# Side-chain replacements in a minibinder against a Chlamydiota cytidylyltransferase

Target, 2-C-methyl-D-erythritol 4-phosphate cytidylyltransferase from Chlamydiota: MSAVLLCFGKGLRFNNSTPKQFINLNNKPIALYSFETLNLIDEIFEIIVVVEKEYEHFFKSKKILKFVLGGDRRQDSVFNALKALDQTSEYVLIHDSARPFADVESINKVVLEAKEHKAATLGCKAIDLIKRVDNINFNIESLNRNELYAIQTPQVIEKNLLIESYNYVYKNNLTILDDTGAVELLNHKVKIVEGKRENFKITTPFDLKVAQAII

Starting minibinder, 92 residues: SDEFILEKAEEIVDYMQSLYEESGGDDSEESQQEIAEKGAAFVLETIKKYGFNKREKKLFRRMVARLALEPFVGSRLFELFIYLLMDVFANN

Backbone model:
Amino acid sequence: MSAVLLCFGKGLRFNNSTPKQFINLNNKPIALYSFETLNLIDEIFEIIVVVEKEYEHFFKSKKILKFVLGGDRRQDSVFNALKALDQTSEYVLIHDSARPFADVESINKVVLEAKEHKAATLGCKAIDLIKRVDNINFNIESLNRNELYAIQTPQVIEKNLLIESYNYVYKNNLTILDDTGAVELLNHKVKIVEGKRENFKITTPFDLKVAQAII
Amino acid sequence: SDEFILEKAEEIVDYMQSLYEESGGDDSEESQQEIAEKGAAFVLETIKKYGFNKREKKLFRRMVARLALEPFVGSRLFELFIYLLMDVFANN
Repeated sequence: MSAVLLCFGKGLRFNNSTPKQFINLNNKPIALYSFETLNLIDEIFEIIVVVEKEYEHFFKSKKILKFVLGGDRRQDSVFNALKALDQTSEYVLIHDSARPFADVESINKVVLEAKEHKAATLGCKAIDLIKRVDNINFNIESLNRNELYAIQTPQVIEKNLLIESYNYVYKNNLTILDDTGAVELLNHKVKIVEGKRENFKITTPFDLKVAQAII
Repeated sequence: SDEFILEKAEEIVDYMQSLYEESGGDDSEESQQEIAEKGAAFVLETIKKYGFNKREKKLFRRMVARLALEPFVGSRLFELFIYLLMDVFANN
């Protein structure tokens, strides 16, 4: 299968203009942690890195390695990567490089479930109560957290389903937040696989401190 | 052994969790700061009591941080504890 690693955008500034994915965590750019993990997955024969030209030099692999530029939205970046997919690929794994701690075991579970159900993602059961709120932050509705999952990556989707989903998105001029959102638009189910809380997205300086404590 | 280090990391997190429960789930800045400080003090006491070497300290820090994620993620207590934890290991 093909892997798409999203290393796009500058993200939050940590006292400079360097994109967060290329800030060092223990003397290694954040993006390289998950890149190295993807290299350990035998079923992945190619990795497509969505990245700016100046950061391509960080990535080396014995697998087929391709580089594409990102777009204005996450969906545009993924779409650019879909154009570069090998014709023989049957499944596509999509991962945010700001999640450095995705592990081989969790990835293998998502791959297995995607082969069964054509679409699967990592996710963690909601811990906190979640409420729907109005535009001025009054409570509208309490949601049943037993039915709620915080969605992570990797997300693994059968190639033809993923391409069909993205074609639908652009044909109808829609905006999606993740790849499961594209699949949902075709009324196709997505299997949620229990992920680890360590697989959080680094988005704030505090997230980086947590990452430093864990590594 | 790694099992011993894990056991000691579990004791740290269990201690903090029991303090939070004893407070009645007090979410005040003062209560959370006090619990975080007591947790960090217990970390330092454990390092000194058992004379952890460089490798053992790194493993202990990692295990404590990973175990604290489960009960405390998203809380102010977790934020305060992580900063204090990293300070302990920077200075010891």

The site lay mostly near the end of the target chain. It comprised Phe206, Lys209, Val210, Gln212, Ala213 and Ile214 in helices, and Ile127, Arg197, Glu198, Phe200 and Ile215 in loops. The binder faced it with helices 3 and 4 and the loop between them. All structures were computed, so every effect on binding is a prediction rather than a measurement.

## 1. P71Q

P71Q gave a better predicted binder than the starting design and was carried forward. Neither proline nor glutamine at this helix 3 position made steady contact with the target, and the binder's Arg66 stopped packing on target Glu198. The contacts did not explain the gain, although removing a proline may have favored a more regular helix.

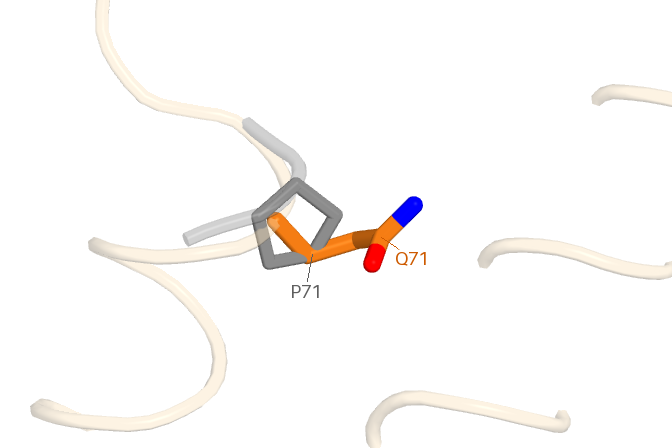
P71Q, with no target residue near enough to draw; close-ups show old side chains in gray, new ones in orange and target residues in blue. Only one of the repeated predictions is pictured each time, with dashes for its possible hydrogen bonds; the text counts only contacts that most of the models share.

## 2. V64T, V73A and F89M

The computed binding call for V64T, V73A and F89M together was a gain, and all three were carried forward. Binder positions 64 (helix 3) and 89 (helix 4) had no steady target contact before or after. In the loop, Val73 had packed on target Ile127, whereas Ala73 only grazed Ile127 and Arg197. No single replacement could be credited.

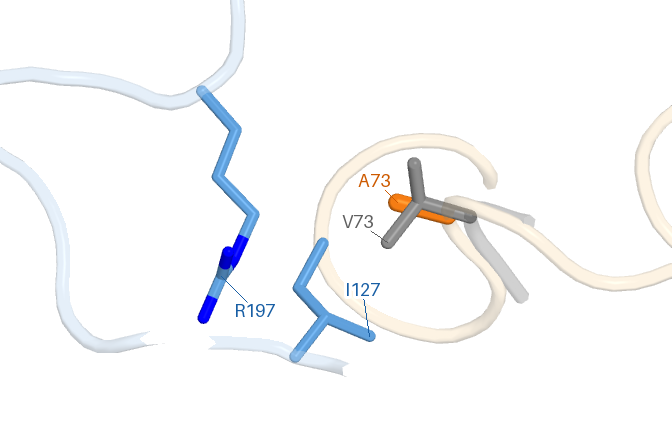
V73A beside target Ile127 and Arg197.

## 3. R62E

For the R62E variant, predicted binding deteriorated, and the replacement was dropped. In the best design so far, Arg62 of helix 3 packed on target Ile214 and hydrogen-bonded to the backbone of Ile215. Glutamate kept only the packing, probably because it is shorter and cannot donate a hydrogen bond when charged.

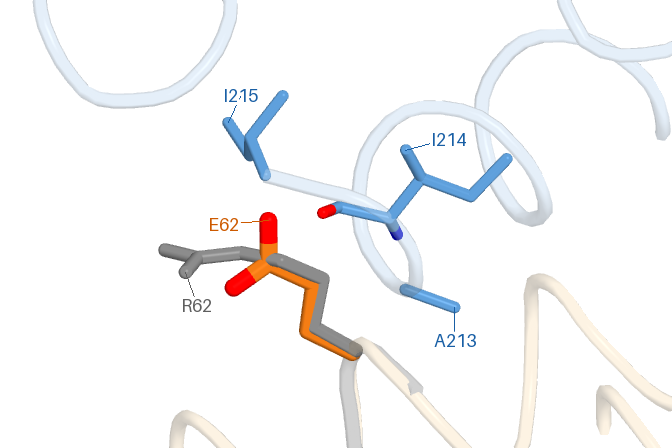
R62E with target Ala213, Ile214 and Ile215.

## 4. L69F

With L69F in place, the modeled binder appeared to underperform the best design so far, so leucine stayed. Leu69 of helix 3 packed against target Arg197, Glu198 and Phe200, while phenylalanine lost the Glu198 contact. The flat, larger ring may have fitted this surface less well than a branched aliphatic chain.

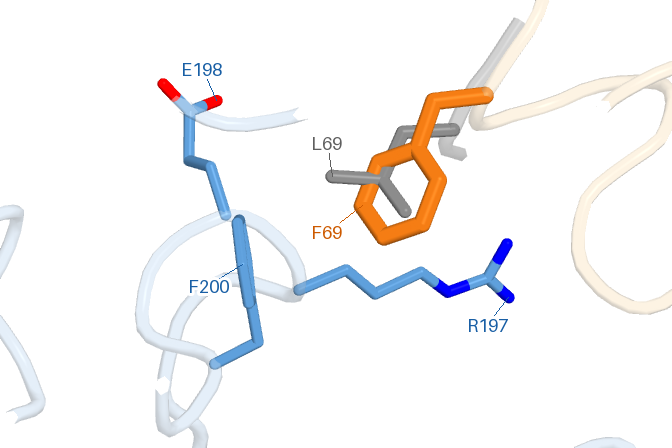
L69F with target Arg197, Glu198 and Phe200.

## 5. I12V

Against the best design so far, I12V roughly tied on predicted affinity and was not kept. Neither residue at this helix 1 position steadily touched the target, consistent with the loss of a methyl group mattering little.

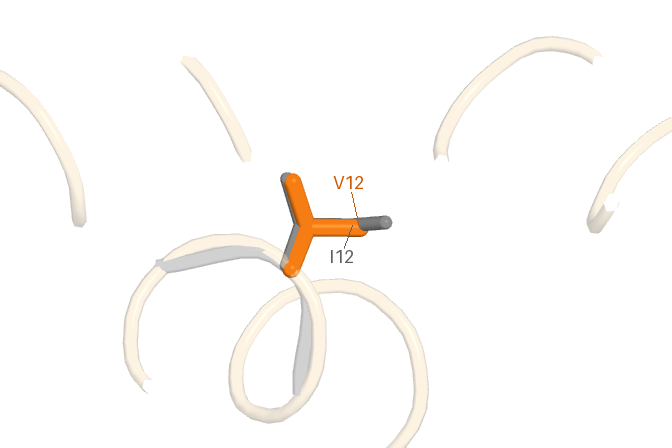
I12V, with no target residue near enough to draw.

## 6. L69E, A73F and E79Y

According to the model, L69E, A73F and E79Y together likely diminished binding greatly, and they were discarded. The variant could not be placed reliably on the target, leaving its contacts unknown. It put a charge where binder Leu69 had packed near target Glu198, a large ring in the loop, and tyrosine where Glu79 of helix 4 had met target Phe206. Any of these could have contributed.

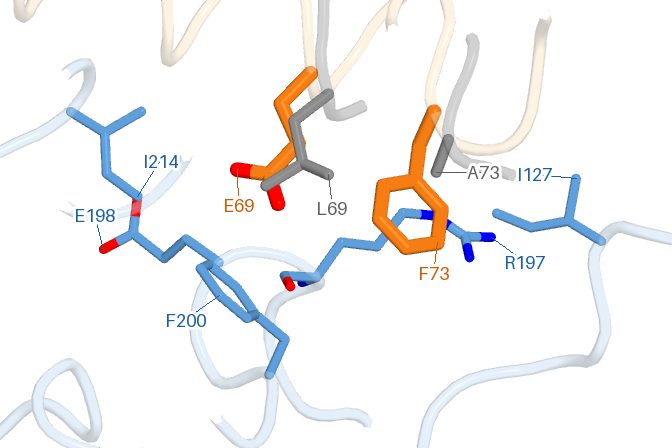
L69E and A73F with target Ile127, Arg197, Glu198, Phe200 and Ile214.

## 7. E79F, I82M and Y83Q

E79F, I82M and Y83Q, all in helix 4, gave a far worse predicted binder and were dropped. Phe79 still packed on target Phe206. Met82 kept the contacts of Ile82 with Phe206 and Val210 but lost Lys209. Tyr83 had rested on Phe206 and Lys209, whereas Gln83 merely brushed Lys209. Thinner packing over this patch plausibly contributed, though the effects were not separated.

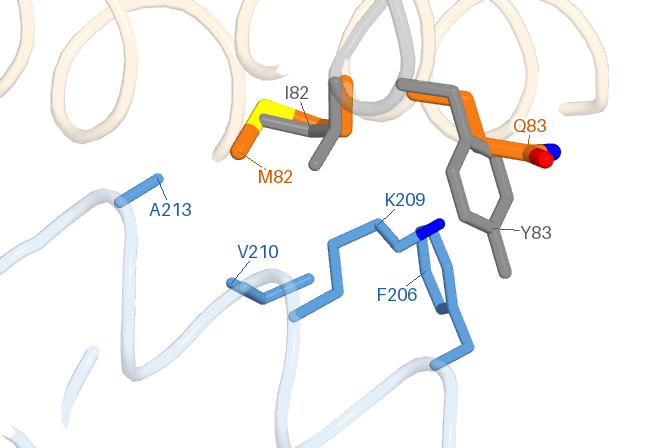
I82M and Y83Q with target Phe206, Lys209, Val210 and Ala213.

## 8. A73R

The computed call for A73R was a loss in binding, and alanine was retained. Arginine reached from the binder's loop to pack on target Ile127 and Arg197, which alanine had only grazed. However, it brought two positive charges close together, and binder Leu69 lost contact with Arg197. These costs may have outweighed the added packing.

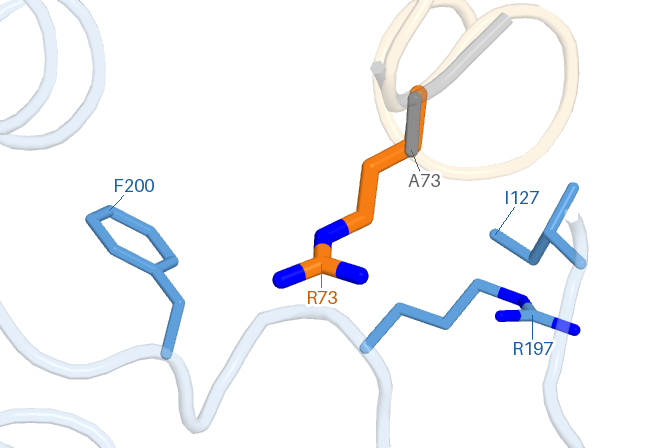
A73R with target Ile127, Arg197 and Phe200.

## 9. K58R

For the K58R variant, predicted binding stayed about the same, and the replacement was not adopted. Lys58 of helix 3 had scarcely reached target Ile215, and arginine made no steady contact. The exchange preserved the charge at the rim of the interface, where little seemed to be at stake.

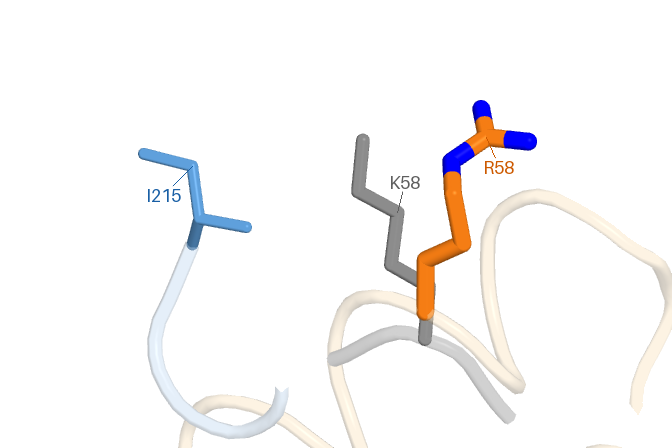
K58R near target Ile215.

## 10. R66Y

With R66Y in place, the modeled binder appeared weaker than the best design so far, so arginine stayed. Arg66 of helix 3 formed a salt bridge with target Glu198, packed on Ile214 and hydrogen-bonded to its backbone. Neutral tyrosine only packed on Glu198. A new backbone hydrogen bond between binder Glu70 and target Arg197 apparently did not compensate.

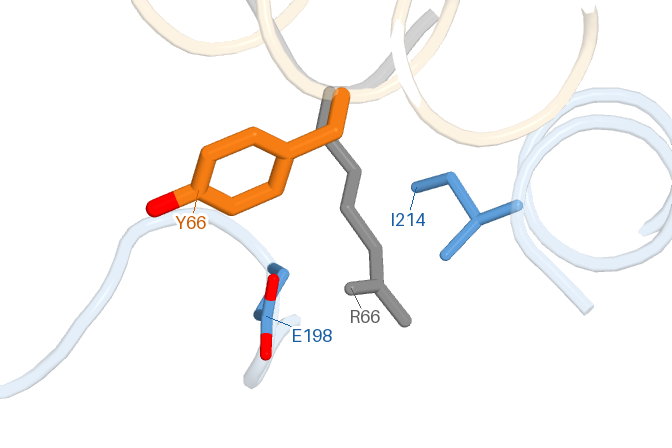
R66Y with target Glu198 and Ile214.

## 11. A73R, I82V and M86N

Against the best design so far, A73R, I82V and M86N together lost heavily on predicted affinity and were discarded. Arg73 packed on target Ile127, and Val82 kept the partners of isoleucine. Met86 of helix 4 had lain across target Lys209, Gln212 and Ala213; the shorter, polar asparagine packed only on Ala213 but hydrogen-bonded to the Lys209 backbone. Packing on target Glu198 passed from binder Leu69 to Arg66. Since A73R alone had cost less, the smaller helix 4 side chains probably added to the loss.

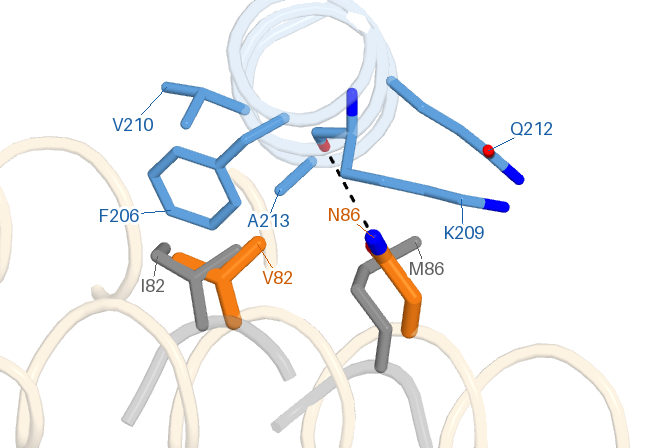
I82V and M86N with target Phe206, Lys209, Val210, Gln212 and Ala213.

## 12. L69D

The model indicated that L69D likely diminished binding severely, and it was dropped. No dependable bound arrangement emerged. Aspartate put a short, charged group where leucine had covered target Arg197, Glu198 and Phe200. Lost nonpolar packing and repulsion from Glu198 were plausible causes, also consistent with the variant containing L69E.

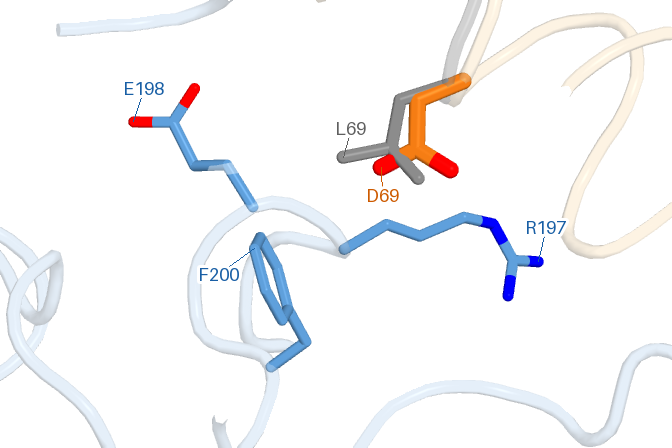
L69D laid onto the earlier design's pose, with target Arg197, Glu198 and Phe200.

## 13. E79F

E79F alone gave a worse predicted binder and was not kept. Both glutamate and phenylalanine packed on target Phe206, so pairing two aromatic rings brought no net benefit, and the contacts did not explain the decline. It was smaller than in trial 7, suggesting that I82M, Y83Q or both had added to that loss.

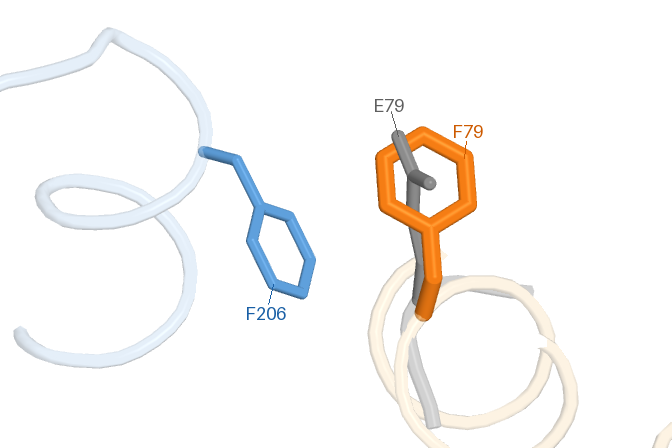
E79F beside target Phe206.

## 14. R61L, R62H and R66K

The computed call for R61L, R62H and R66K together was a large loss, and all were discarded. Binder Arg61 had packed on target Ala213 and hydrogen-bonded to the backbones of Ala213 and Ile215, while Arg62 and Arg66 had bonded to Ile215, Ile214 and Glu198. The variant's position on the target was uncertain. Removing all three guanidinium groups from helix 3 probably disrupted this network.

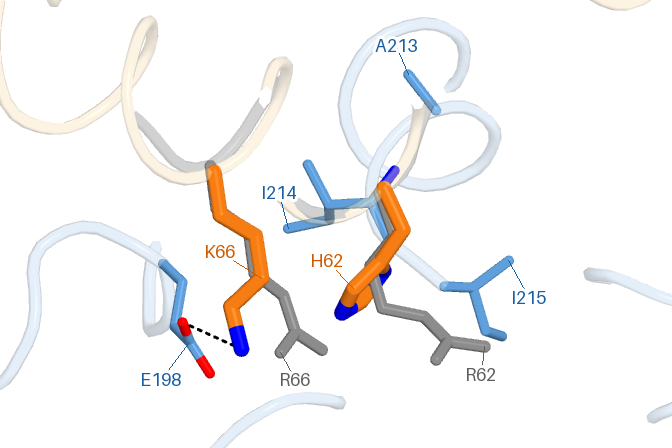
R62H and R66K with target Glu198, Ala213, Ile214 and Ile215.

## 15. F78L

For the F78L variant, predicted binding deteriorated sharply, and phenylalanine was retained. Phe78 of helix 4 spanned target Phe206 and Val210, while leucine reached only Phe206. Binder Ile82 gained a contact with target Ala213, but the smaller side chain at 78 seemed to leave this hydrophobic patch underfilled.

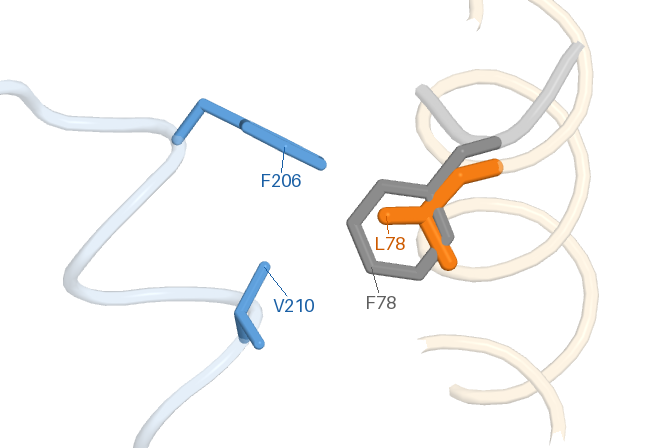
F78L with target Phe206 and Val210.

## 16. E79A

With E79A in place, the modeled binder appeared to fall short of the best design so far, so glutamate stayed. Alanine still packed on target Phe206. Because both small and large nonpolar residues fared worse here, the charge or polarity of glutamate may have mattered in a way the contacts did not reveal.

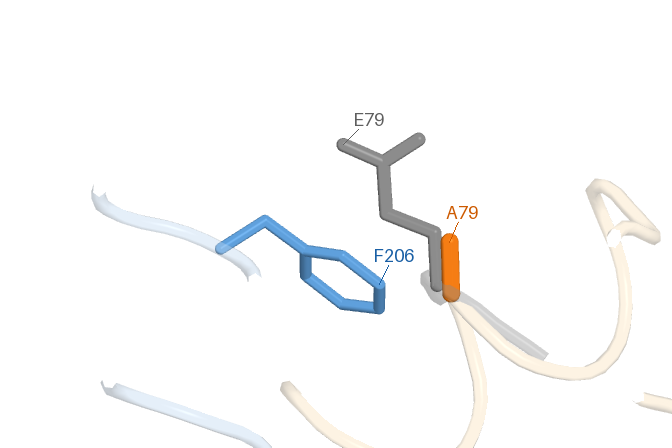
E79A beside target Phe206.

## 17. R62K, F78Y and M86V

Against the best design so far, R62K, F78Y and M86V together lost by a wide margin on predicted affinity and were dropped. Lys62 packed on target Ile214 but lacked the hydrogen bond to Ile215. Tyr78 kept both Phe206 and Val210, whereas the short Val86 touched Ala213 and lost Lys209 and Gln212. Binder Leu69 also lost target Phe200. The cost could not be assigned to one replacement.

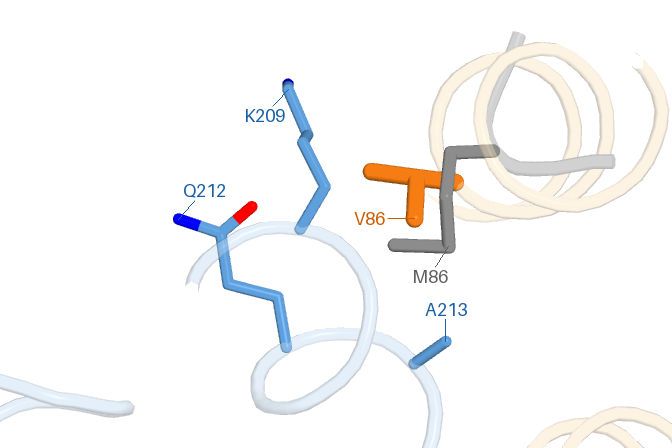
M86V with target Lys209, Gln212 and Ala213.

## 18. R66K, E79L and I82F

By the model's account, R66K, E79L and I82F together likely weakened binding greatly, and they were discarded. No trustworthy complex was obtained. Lysine kept the charge of binder Arg66 but offered fewer hydrogen-bonding options, leucine removed the charge at 79, and phenylalanine may have crowded target Phe206, Lys209 and Val210. These explanations remained unresolved.

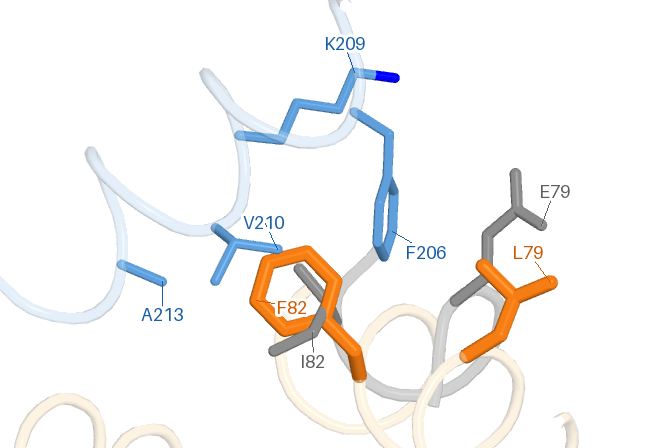
I82F and E79L with target Phe206, Lys209, Val210 and Ala213.

## Final design

The best design overall came from trial 2 and carried V64T, P71Q, V73A and F89M. It was predicted to bind far better than the start, with a confidently modeled interface, although none of the four new residues made steady target contact.

Final sequence: SDEFILEKAEEIVDYMQSLYEESGGDDSEESQQEIAEKGAAFVLETIKKYGFNKREKKLFRRMTARLALEQFAGSRLFELFIYLLMDVMANN

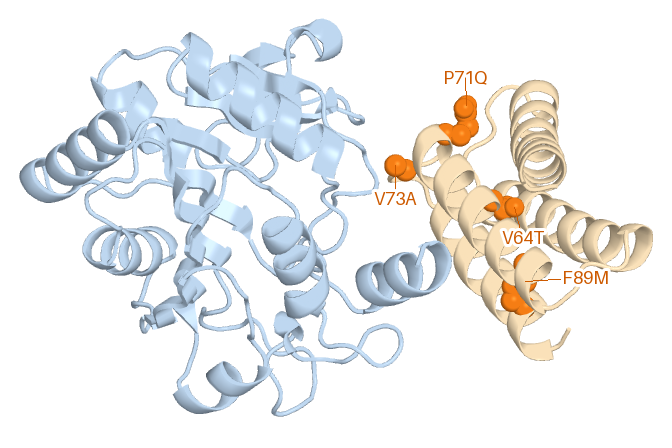
The final complex, with the target in pale blue, the binder in pale orange and side chains that differ from the start as orange spheres.

## What the target wants from a binder

On helix 3, the predictions favored arginines at 61, 62 and 66, bonding to the backbone of target Ala213 to Ile215 and pairing with Glu198, though Arg61 was never replaced alone. Position 69 was best served by leucine over target Arg197, Glu198 and Phe200. Binder Ala65 and Glu70 added packing but went untested.

On helix 4, the predictions favored Phe78 across target Phe206 and Val210, with glutamate at 79. Ile82, Tyr83 and Met86 covered the target helix from Phe206 to Ala213, and support for these bulky, largely nonpolar residues came only from combined replacements.

The predictions argued against losing the arginine hydrogen bonds, placing an acid or an aromatic ring at 69, shrinking Phe78, making 79 nonpolar, or extending a positive charge from 73 toward target Arg197.